# Side-chain changes in a helical minibinder against a Shinella Hpt domain

The starting design is an 82-residue minibinder that lays two helices across a largely helical face of an Hpt domain-containing protein from Shinella sp.

Target sequence: MDMNEIKEIFFQECEEQLAELESGLLKLNDGDRDPETVNAVFRAVHSIKGGAGAFGLDDLVSFAHVFETTLDCVRSNKLEPTQDVLKVMLKSADVLADLTNAARDGGSVDEARSRTLIRELEALAHGEVPAAAEAPAPKPAAAAPKAAAPAPVAVEKPPVNDEGFQP

Starting design: EEELRRELEILEEIIEDLEERIEEMEEEIEETEEEIRRMPDDGEPAEALREKLRREERRLILLQIELRYHQEEYREIERELQ

Predicted structure:
């Protein structure tokens, strides 16, 4: 009864589950409509969640739970797996992998990215539009001031293909 | 409320799947144990079977731990619906 060996087996199985997750999402992205494909993706995520919970990996559990809930919406035909939805899910698979590796090695992850994807996943699961229309910002002369300070916003257009779709 | 009931349905499916996988693993362990018992005293390839058995036993423990976690989650949600 060596719990360190059991935890190592959990992480080894996570590698297989993450591969199944990515493979299934790519099949859906290619147009696969077999409900078994969605079920396999769902099973991969809940297996990671269960082991993570047993070992007290709270960040991993929290992310996996939100991901699992959104996948259940796809499974139950409440959420159409469009390419935009699947892009969010593929990015979420990357974050799940990062959280798993950080838990294994004692590192940290990009919490802002993780939080953003949690919000996107929750919005998809509830059919909500992100950010309800707030009161419109007044912008009559906002373009007139030459204070370029608002311009140095980080560029947000990374290429999607950098996600590493390699099997 | 409706979300909690959906979560219970999901957990029931997960628990049932884990119970099936545990049963399958128990059968694999029995087969491996019987195979080891049938080896001759001088069967030095039996070390590979003993290693397989150790891996199977650790996987069984992991599955049992996962089952316990999900069963406890189920009970917590049941209490919230009371």
């Amino acid at each position: 009864m060596d719990m360190n060996e059991i935890k190592e087996i959990f992480f080894q199985e996570c590698e297989e589950q993450l591969a199944e997750l990515e493979s299934g999402l790519l099949k859906l992205n290619d147009g696969d409509r077999d409900p078994e494909t969605v079920n396999a993706v769902f099973r991969a995520v809940h297996s990671i969640k269960g082991g993570a919970g047993a070992f007290g990996l709270d960040d991993l559990v929290s992310f996996a739970h939100v991901f699992e809930t959104t996948l259940d919406c796809v499974r139950s035909n409440k959420l159409e797996p469009t390419q935009d939805v699947l892009k969010v899910m593929l990015k979420s698979a990357d974050v799940l992998a990062d959280l798993t590796n950080a838990a294994r090695d004692g590192g940290s992850v990009d919490e802002a990215r993780s939080r953003t994807l949690i919000r996107e996943l929750e919005a998809l699961a509830h059919g909500e539009v992100p950010a309800a229309a707030e009161a419109p910002a007044p912008k009559p002369a906002a373009a007139a001031p030459k204070a370029a300070a608002p311009a140095p916003v980080a560029v947000e257009k990374p290429p999607v293909n950098d996600e590493g779709f390699q099997p | 409320e409706e979300e909690l009931r959906r979560e219970l349905e999901i957990l029931e499916e997960i628990i049932e799947d884990l119970e099936e996988r545990i049963e399958e693993m128990e059968e694999e362990i029995e087969e491996t144990e019987e195979e080891i018992r049938r080896m001759p005293d001088d069967g030095e390839p039996a070390e590979a079977l003993r290693e397989k058995l150790r891996r199977e036993e650790r996987r069984l423990i992991l599955l049992q731990i996962e089952l316990r976690y999900h069963q406890e989650e189920y009970r917590e949600i049941e209490r919230e619906l009371q």

On the binder's first helix, Ile10 packs against target Phe42 and Asp72, while Arg6 and Glu13 form salt bridges with target Asp72 and Arg75, respectively. Its second helix runs from target Glu5, Ile6 and Ile9 across to the small residues Gly50, Gly51, Gly53 and Ala54. All structures and binding outcomes described here are computed; none is measured.

## p.Ile14Gly

The first candidate removes the side chain of binder Ile14, which packs against target His46. It is predicted to bind more tightly and becomes the best design so far. The Gly14 backbone hydrogen-bonds to His46, and binder Asp17 gains a salt bridge with target Arg43. Losing the side chain probably lets the helix approach the histidine more closely.

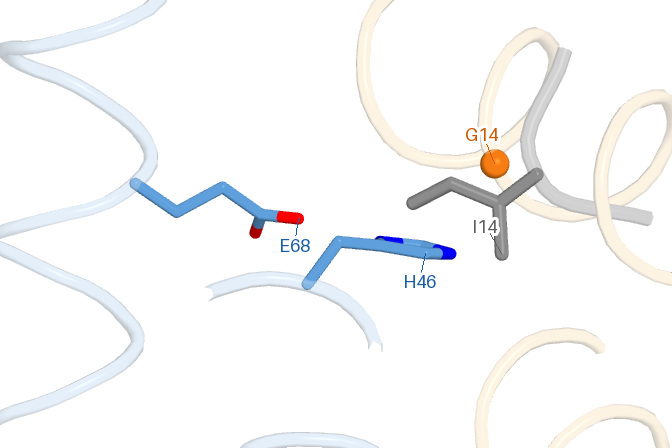
The p.Ile14Gly change beside target His46 and Glu68, with the old side chain gray, the new one orange and target residues blue. Throughout, dashed lines are the polar contacts of just the one model drawn; a bond that most other predictions lack is treated as absent in the text.

## p.Leu62Met

Binder Leu62, which sits among target Ile6, Ile9, Phe10 and Phe55, becomes methionine. Predicted binding is far weaker, and the calculation finds no reliable placement for the binder. Both residues are hydrophobic, so this patch may require the compact, branched shape of leucine.

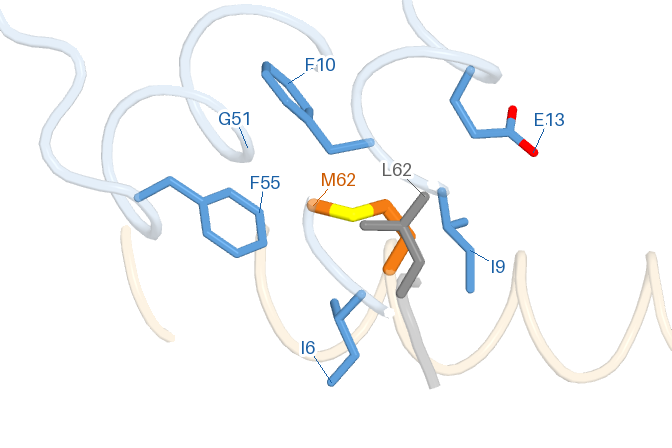
The p.Leu62Met change among target Ile6, Ile9, Phe10, Glu13, Gly51 and Phe55.

## p.Ile65Tyr

Tyrosine replaces binder Ile65, a neighbor of target Met3 and Ala54. The predicted effect is neutral, and isoleucine stays. The ring touches the same residues, suggesting room for extra bulk but little reward for it. The salt bridge from binder Asp17 to target Arg43 disappears without evident cost.

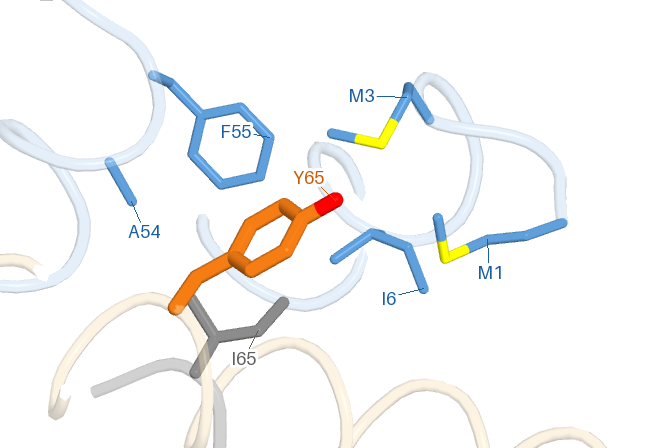
The p.Ile65Tyr change with target Met1, Met3, Ile6, Ala54 and Phe55.

## p.Glu7Tyr

Binder Glu7 rests against target His65, and this candidate makes it a tyrosine. The change is predicted to be tolerated, without enough benefit to be kept. Tyr7 packs on His65 and hydrogen-bonds to both it and target Lys49, so additional contacts need not improve a prediction.

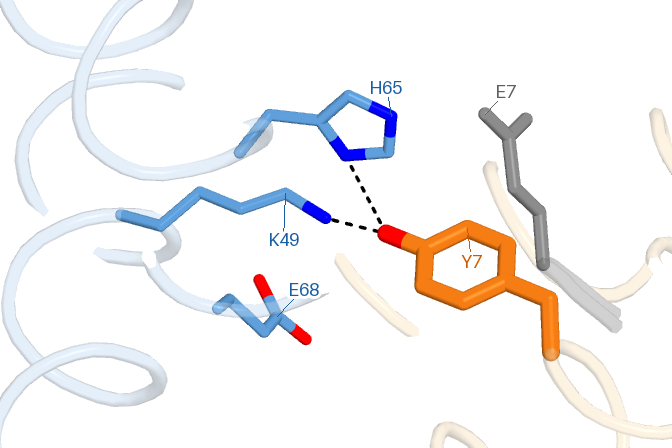
The p.Glu7Tyr change near target Lys49, His65 and Glu68.

## p.Glu7Lys and p.Gly14Ala

Here the binder's Glu7, lying against target His65, becomes lysine, and Gly14, whose backbone bonds to target His46, becomes alanine. The pair is disfavored by the calculation. Lys7 only grazes His65, and Ala14 packs on His46 in place of the hydrogen bond. Binder Asp17 loses its bridge to target Arg43, and binder His70 leaves target Gly50. The added methyl group may hold the helix away, although the charge reversal could also be responsible.

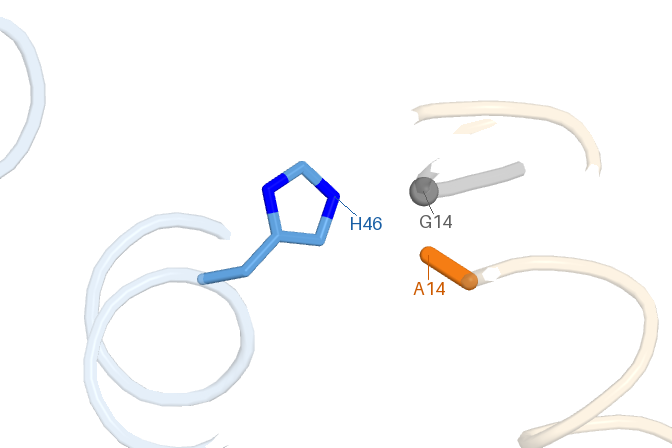
The p.Gly14Ala change beside target His46.

## p.Arg6His

In the best design so far, binder Arg6 only brushes target Thr69, Asp72, Cys73 and Ala125. With histidine in its place, the candidate is predicted to bind more weakly. His6 does hydrogen-bond to Asp72, but a short, mostly neutral side chain may complement that acidic residue less well than a long, positive one.

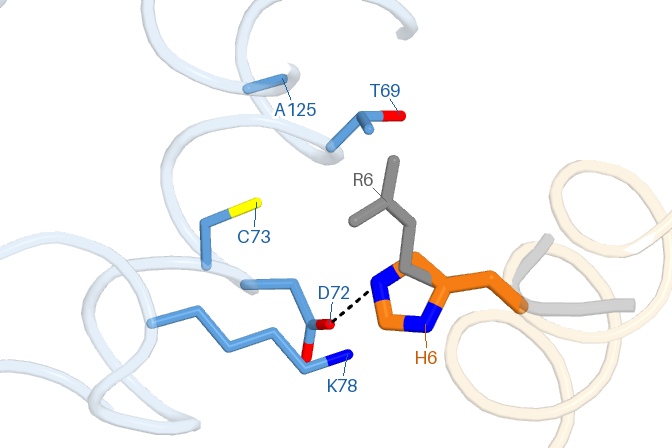
The p.Arg6His change with target Thr69, Asp72, Cys73, Lys78 and Ala125.

## p.Glu7Gln

This change removes the charge of binder Glu7, next to target His65, while preserving its size. Predicted binding is about the same, and glutamate is retained. Gln7 makes only faint contact with His65, so neither the negative charge nor this packing seems essential.

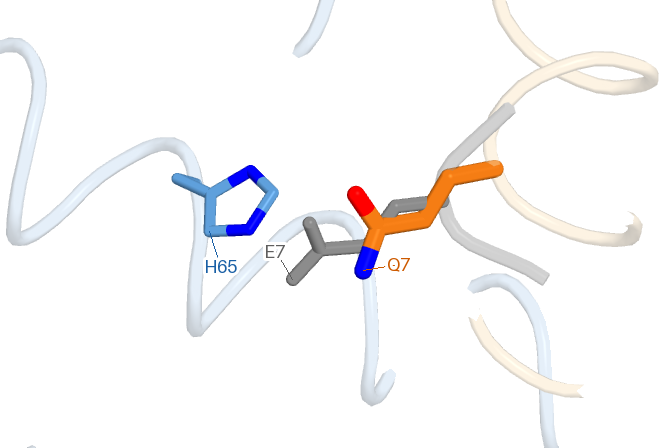
The p.Glu7Gln change beside target His65.

## p.Ile61Lys

Binder Ile61, packed against target Met1 and Ile6, is exchanged for lysine. The calculation has no real preference, so the design stays as it is. Lys61 keeps both partners, plausibly because its hydrocarbon stem supplies the packing while its charged tip reaches solvent.

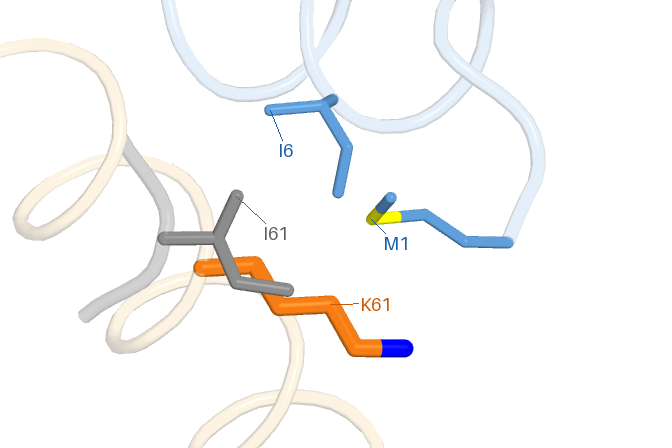
The p.Ile61Lys change against target Met1 and Ile6.

## p.Leu18Val

Valine shortens binder Leu18, which lightly touches target His46. The change is predicted to be damaging. Val18 has no persistent contact with the target, and binder Glu66 loses its packing on target Gly51. So faint an original contact hardly explains the result; leucine may instead support the binder's own structure, since it suits helices better than valine does.

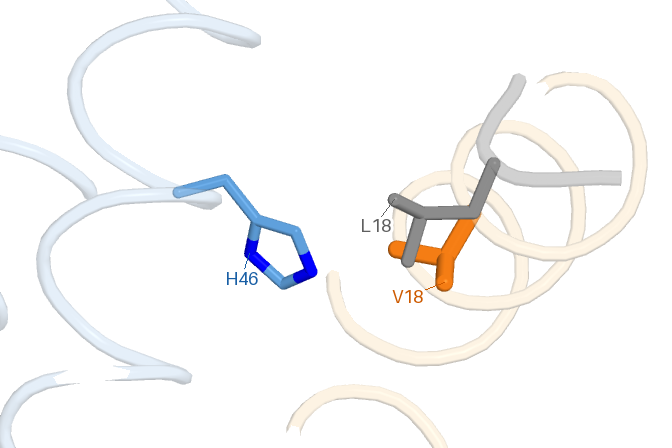
The p.Leu18Val change near target His46.

## p.Gly14Asn and p.Arg55Lys

Asparagine replaces binder Gly14, at the backbone bond to target His46, and lysine replaces binder Arg55, which hydrogen-bonds to target Gln12. The predicted effect is negative, and no dependable bound arrangement emerges. Crowding near His46 would fit the earlier results at position 14, but the two changes cannot be separated.

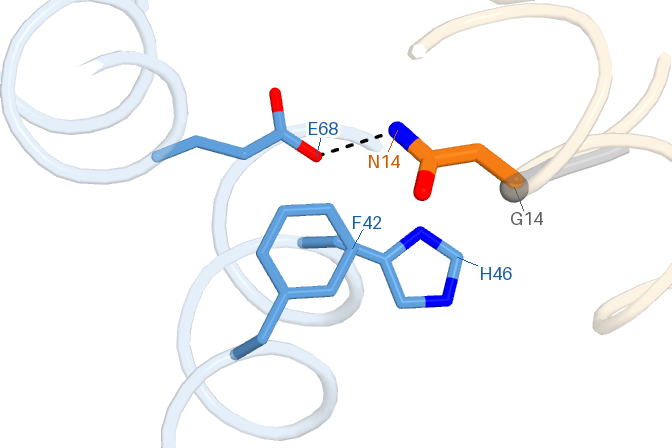
The p.Gly14Asn change with target Phe42, His46 and Glu68.

## p.Gly14Gln

Binder Gly14, hydrogen-bonded to target His46, now changes alone, to glutamine. This candidate is strongly disfavored by the calculation, which cannot place it with confidence. Size is probably only part of the reason, because the original isoleucine does dock. Any side chain here may obstruct close approach, with a polar one paying the further cost of shedding water.

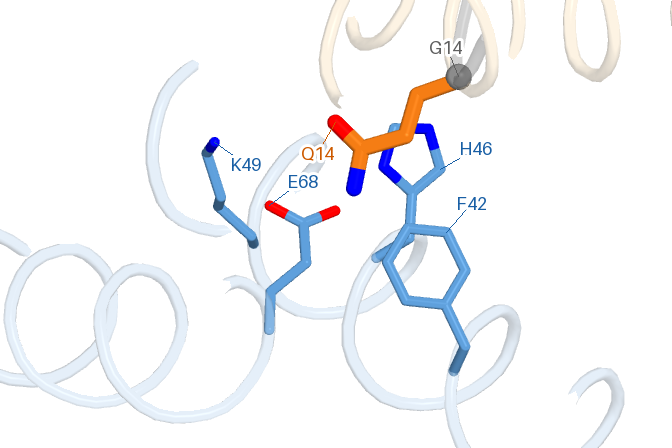
The p.Gly14Gln variant overlaid on the earlier design's pose, with target Phe42, His46, Lys49 and Glu68.

## p.Glu66Met

Binder Glu66 lies over target Gly50 and Gly51, and this candidate substitutes methionine. Predicted binding is far stronger, making it the best design so far. Met66 covers the same glycines, while binder His70 stops packing on target His46. The likely gain is chemical: the glycines present a flat surface with no charge to offset a carboxylate, and a flexible nonpolar chain can settle there more cheaply. The change may also relieve repulsion from target Glu13, which lies close to Glu66 in the starting design.

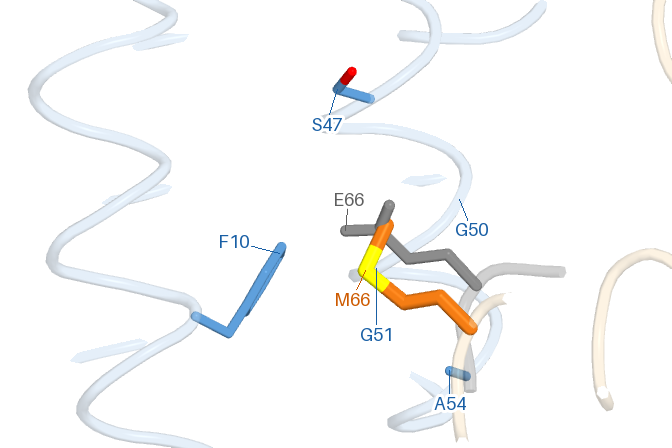
The p.Glu66Met change with target Phe10, Ser47, Gly50, Gly51 and Ala54.

## p.Arg55Tyr and p.Hi​s70Glu

Binder Arg55, now scarcely in contact with target Ile9, becomes tyrosine. Binder His70, which hydrogen-bonds to target His46 and packs on target Gly50, becomes glutamate. Together the changes are predicted to be advantageous, and both are carried forward. Tyr55 packs on Ile9, while Glu70 both packs on and hydrogen-bonds to His46. The binder also shifts, and its Arg21 gains a hydrogen bond to target Ser47. An aromatic ring suits isoleucine and a carboxylate suits histidine, but neither change can be credited individually.

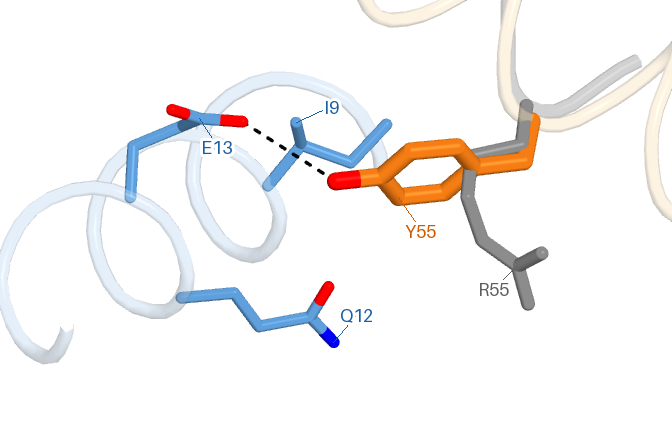
The p.Arg55Tyr change near target Ile9, Gln12 and Glu13.

## p.Asp17Asn and p.Arg21Gln

Neutral amides replace binder Asp17, by now only marginally touching target Arg43, and binder Arg21, the hydrogen-bond partner of target Ser47. Predicted binding is essentially unchanged, and the pair is not adopted. Asn17 remains at the fringe of Arg43, and Gln21 makes no lasting target contact. These polar interactions appear dispensable, perhaps because water readily replaces them.

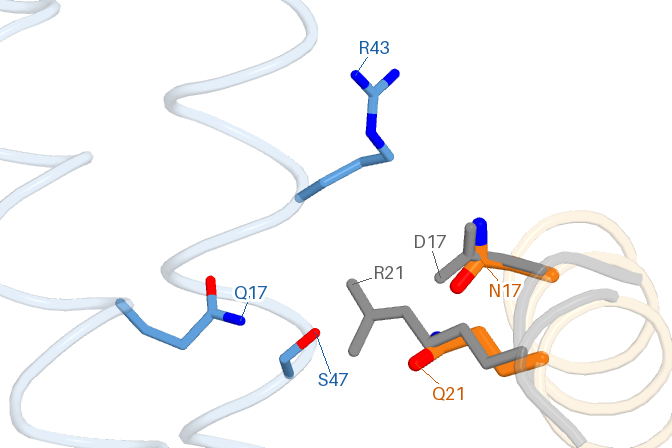
The p.Asp17Asn and p.Arg21Gln changes with target Gln17, Arg43 and Ser47.

## p.Arg59Asn and p.Leu62Pro

Binder Arg59, which packs on target Ile9 and Glu13 and forms a salt bridge with the latter, becomes asparagine. Binder Leu62, set against target Ile6, Ile9, Phe10 and Phe55, becomes proline. The candidate is predicted to bind much more weakly. Asn59 only skims Ile9, and Pro62 retains the isoleucines but loses the phenylalanines.

Nearby, binder Tyr55 leaves target Ile9, and binder Arg58 loses its bridge to target Glu5 and its packing on target Ile6. New contacts from binder Arg58 to target Met1 and binder Ile65 to target Ile6 do not compensate. Proline probably distorts the helix and underfills the hydrophobic patch, though the loss of Arg59 may contribute too.

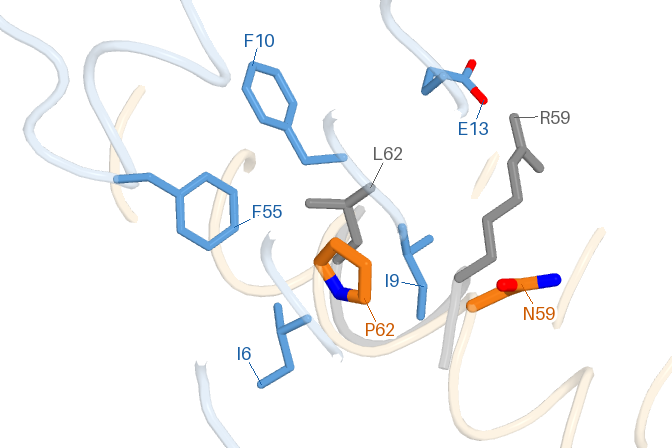
The p.Arg59Asn and p.Leu62Pro changes with target Ile6, Ile9, Phe10, Glu13 and Phe55.

## The resulting design and what the target asks of a binder

The best design overall combines p.Ile14Gly, p.Arg55Tyr, p.Glu66Met and p.His70Glu. It is predicted to bind far more tightly than the starting design, with a confidently modelled interface.

Final design: EEELRRELEILEEGIEDLEERIEEMEEEIEETEEEIRRMPDDGEPAEALREKLRYEERRLILLQIMLRYEQEEYREIERELQ

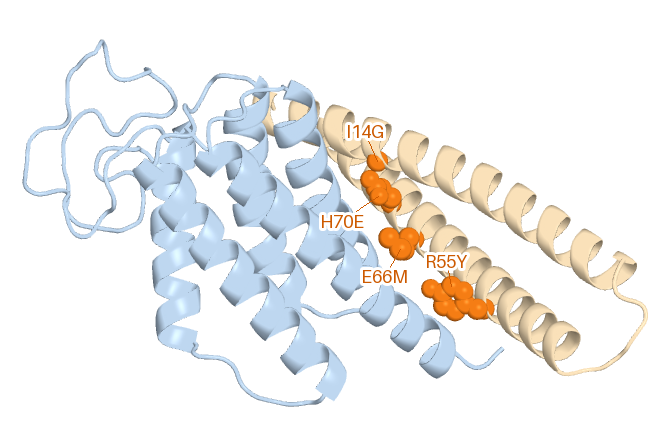
The whole final complex, with the target pale blue, the binder pale orange and side chains that differ from the start as orange spheres.

The predictions favor a nonpolar center on the binder's second helix: leucine at 62 against target Ile6, Ile9, Phe10 and Phe55, and methionine at 66 over target Gly51. Binder Tyr69 extends this surface across target Gly53 and Ala54. Tyrosine at 55, against target Ile9, and glutamate at 70, against target His46, are favored as a pair.

On the first helix, the calculation prefers glycine at 14, leucine over valine at 18, and arginine over histidine at 6, facing target Asp72. Binder Ile10 stays packed on target Phe42. Salt bridges from binder Glu13, Arg58 and Arg59 to target Arg75, Glu5 and Glu13, respectively, complete the modelled interface, although none is tested alone. Binder positions 7, 17, 21, 61 and 65 show some latitude.

The predictions argue most strongly against replacing Leu62, even with methionine, putting a side chain such as glutamine at 14, or leaving a carboxylate at 66 over the target's glycines.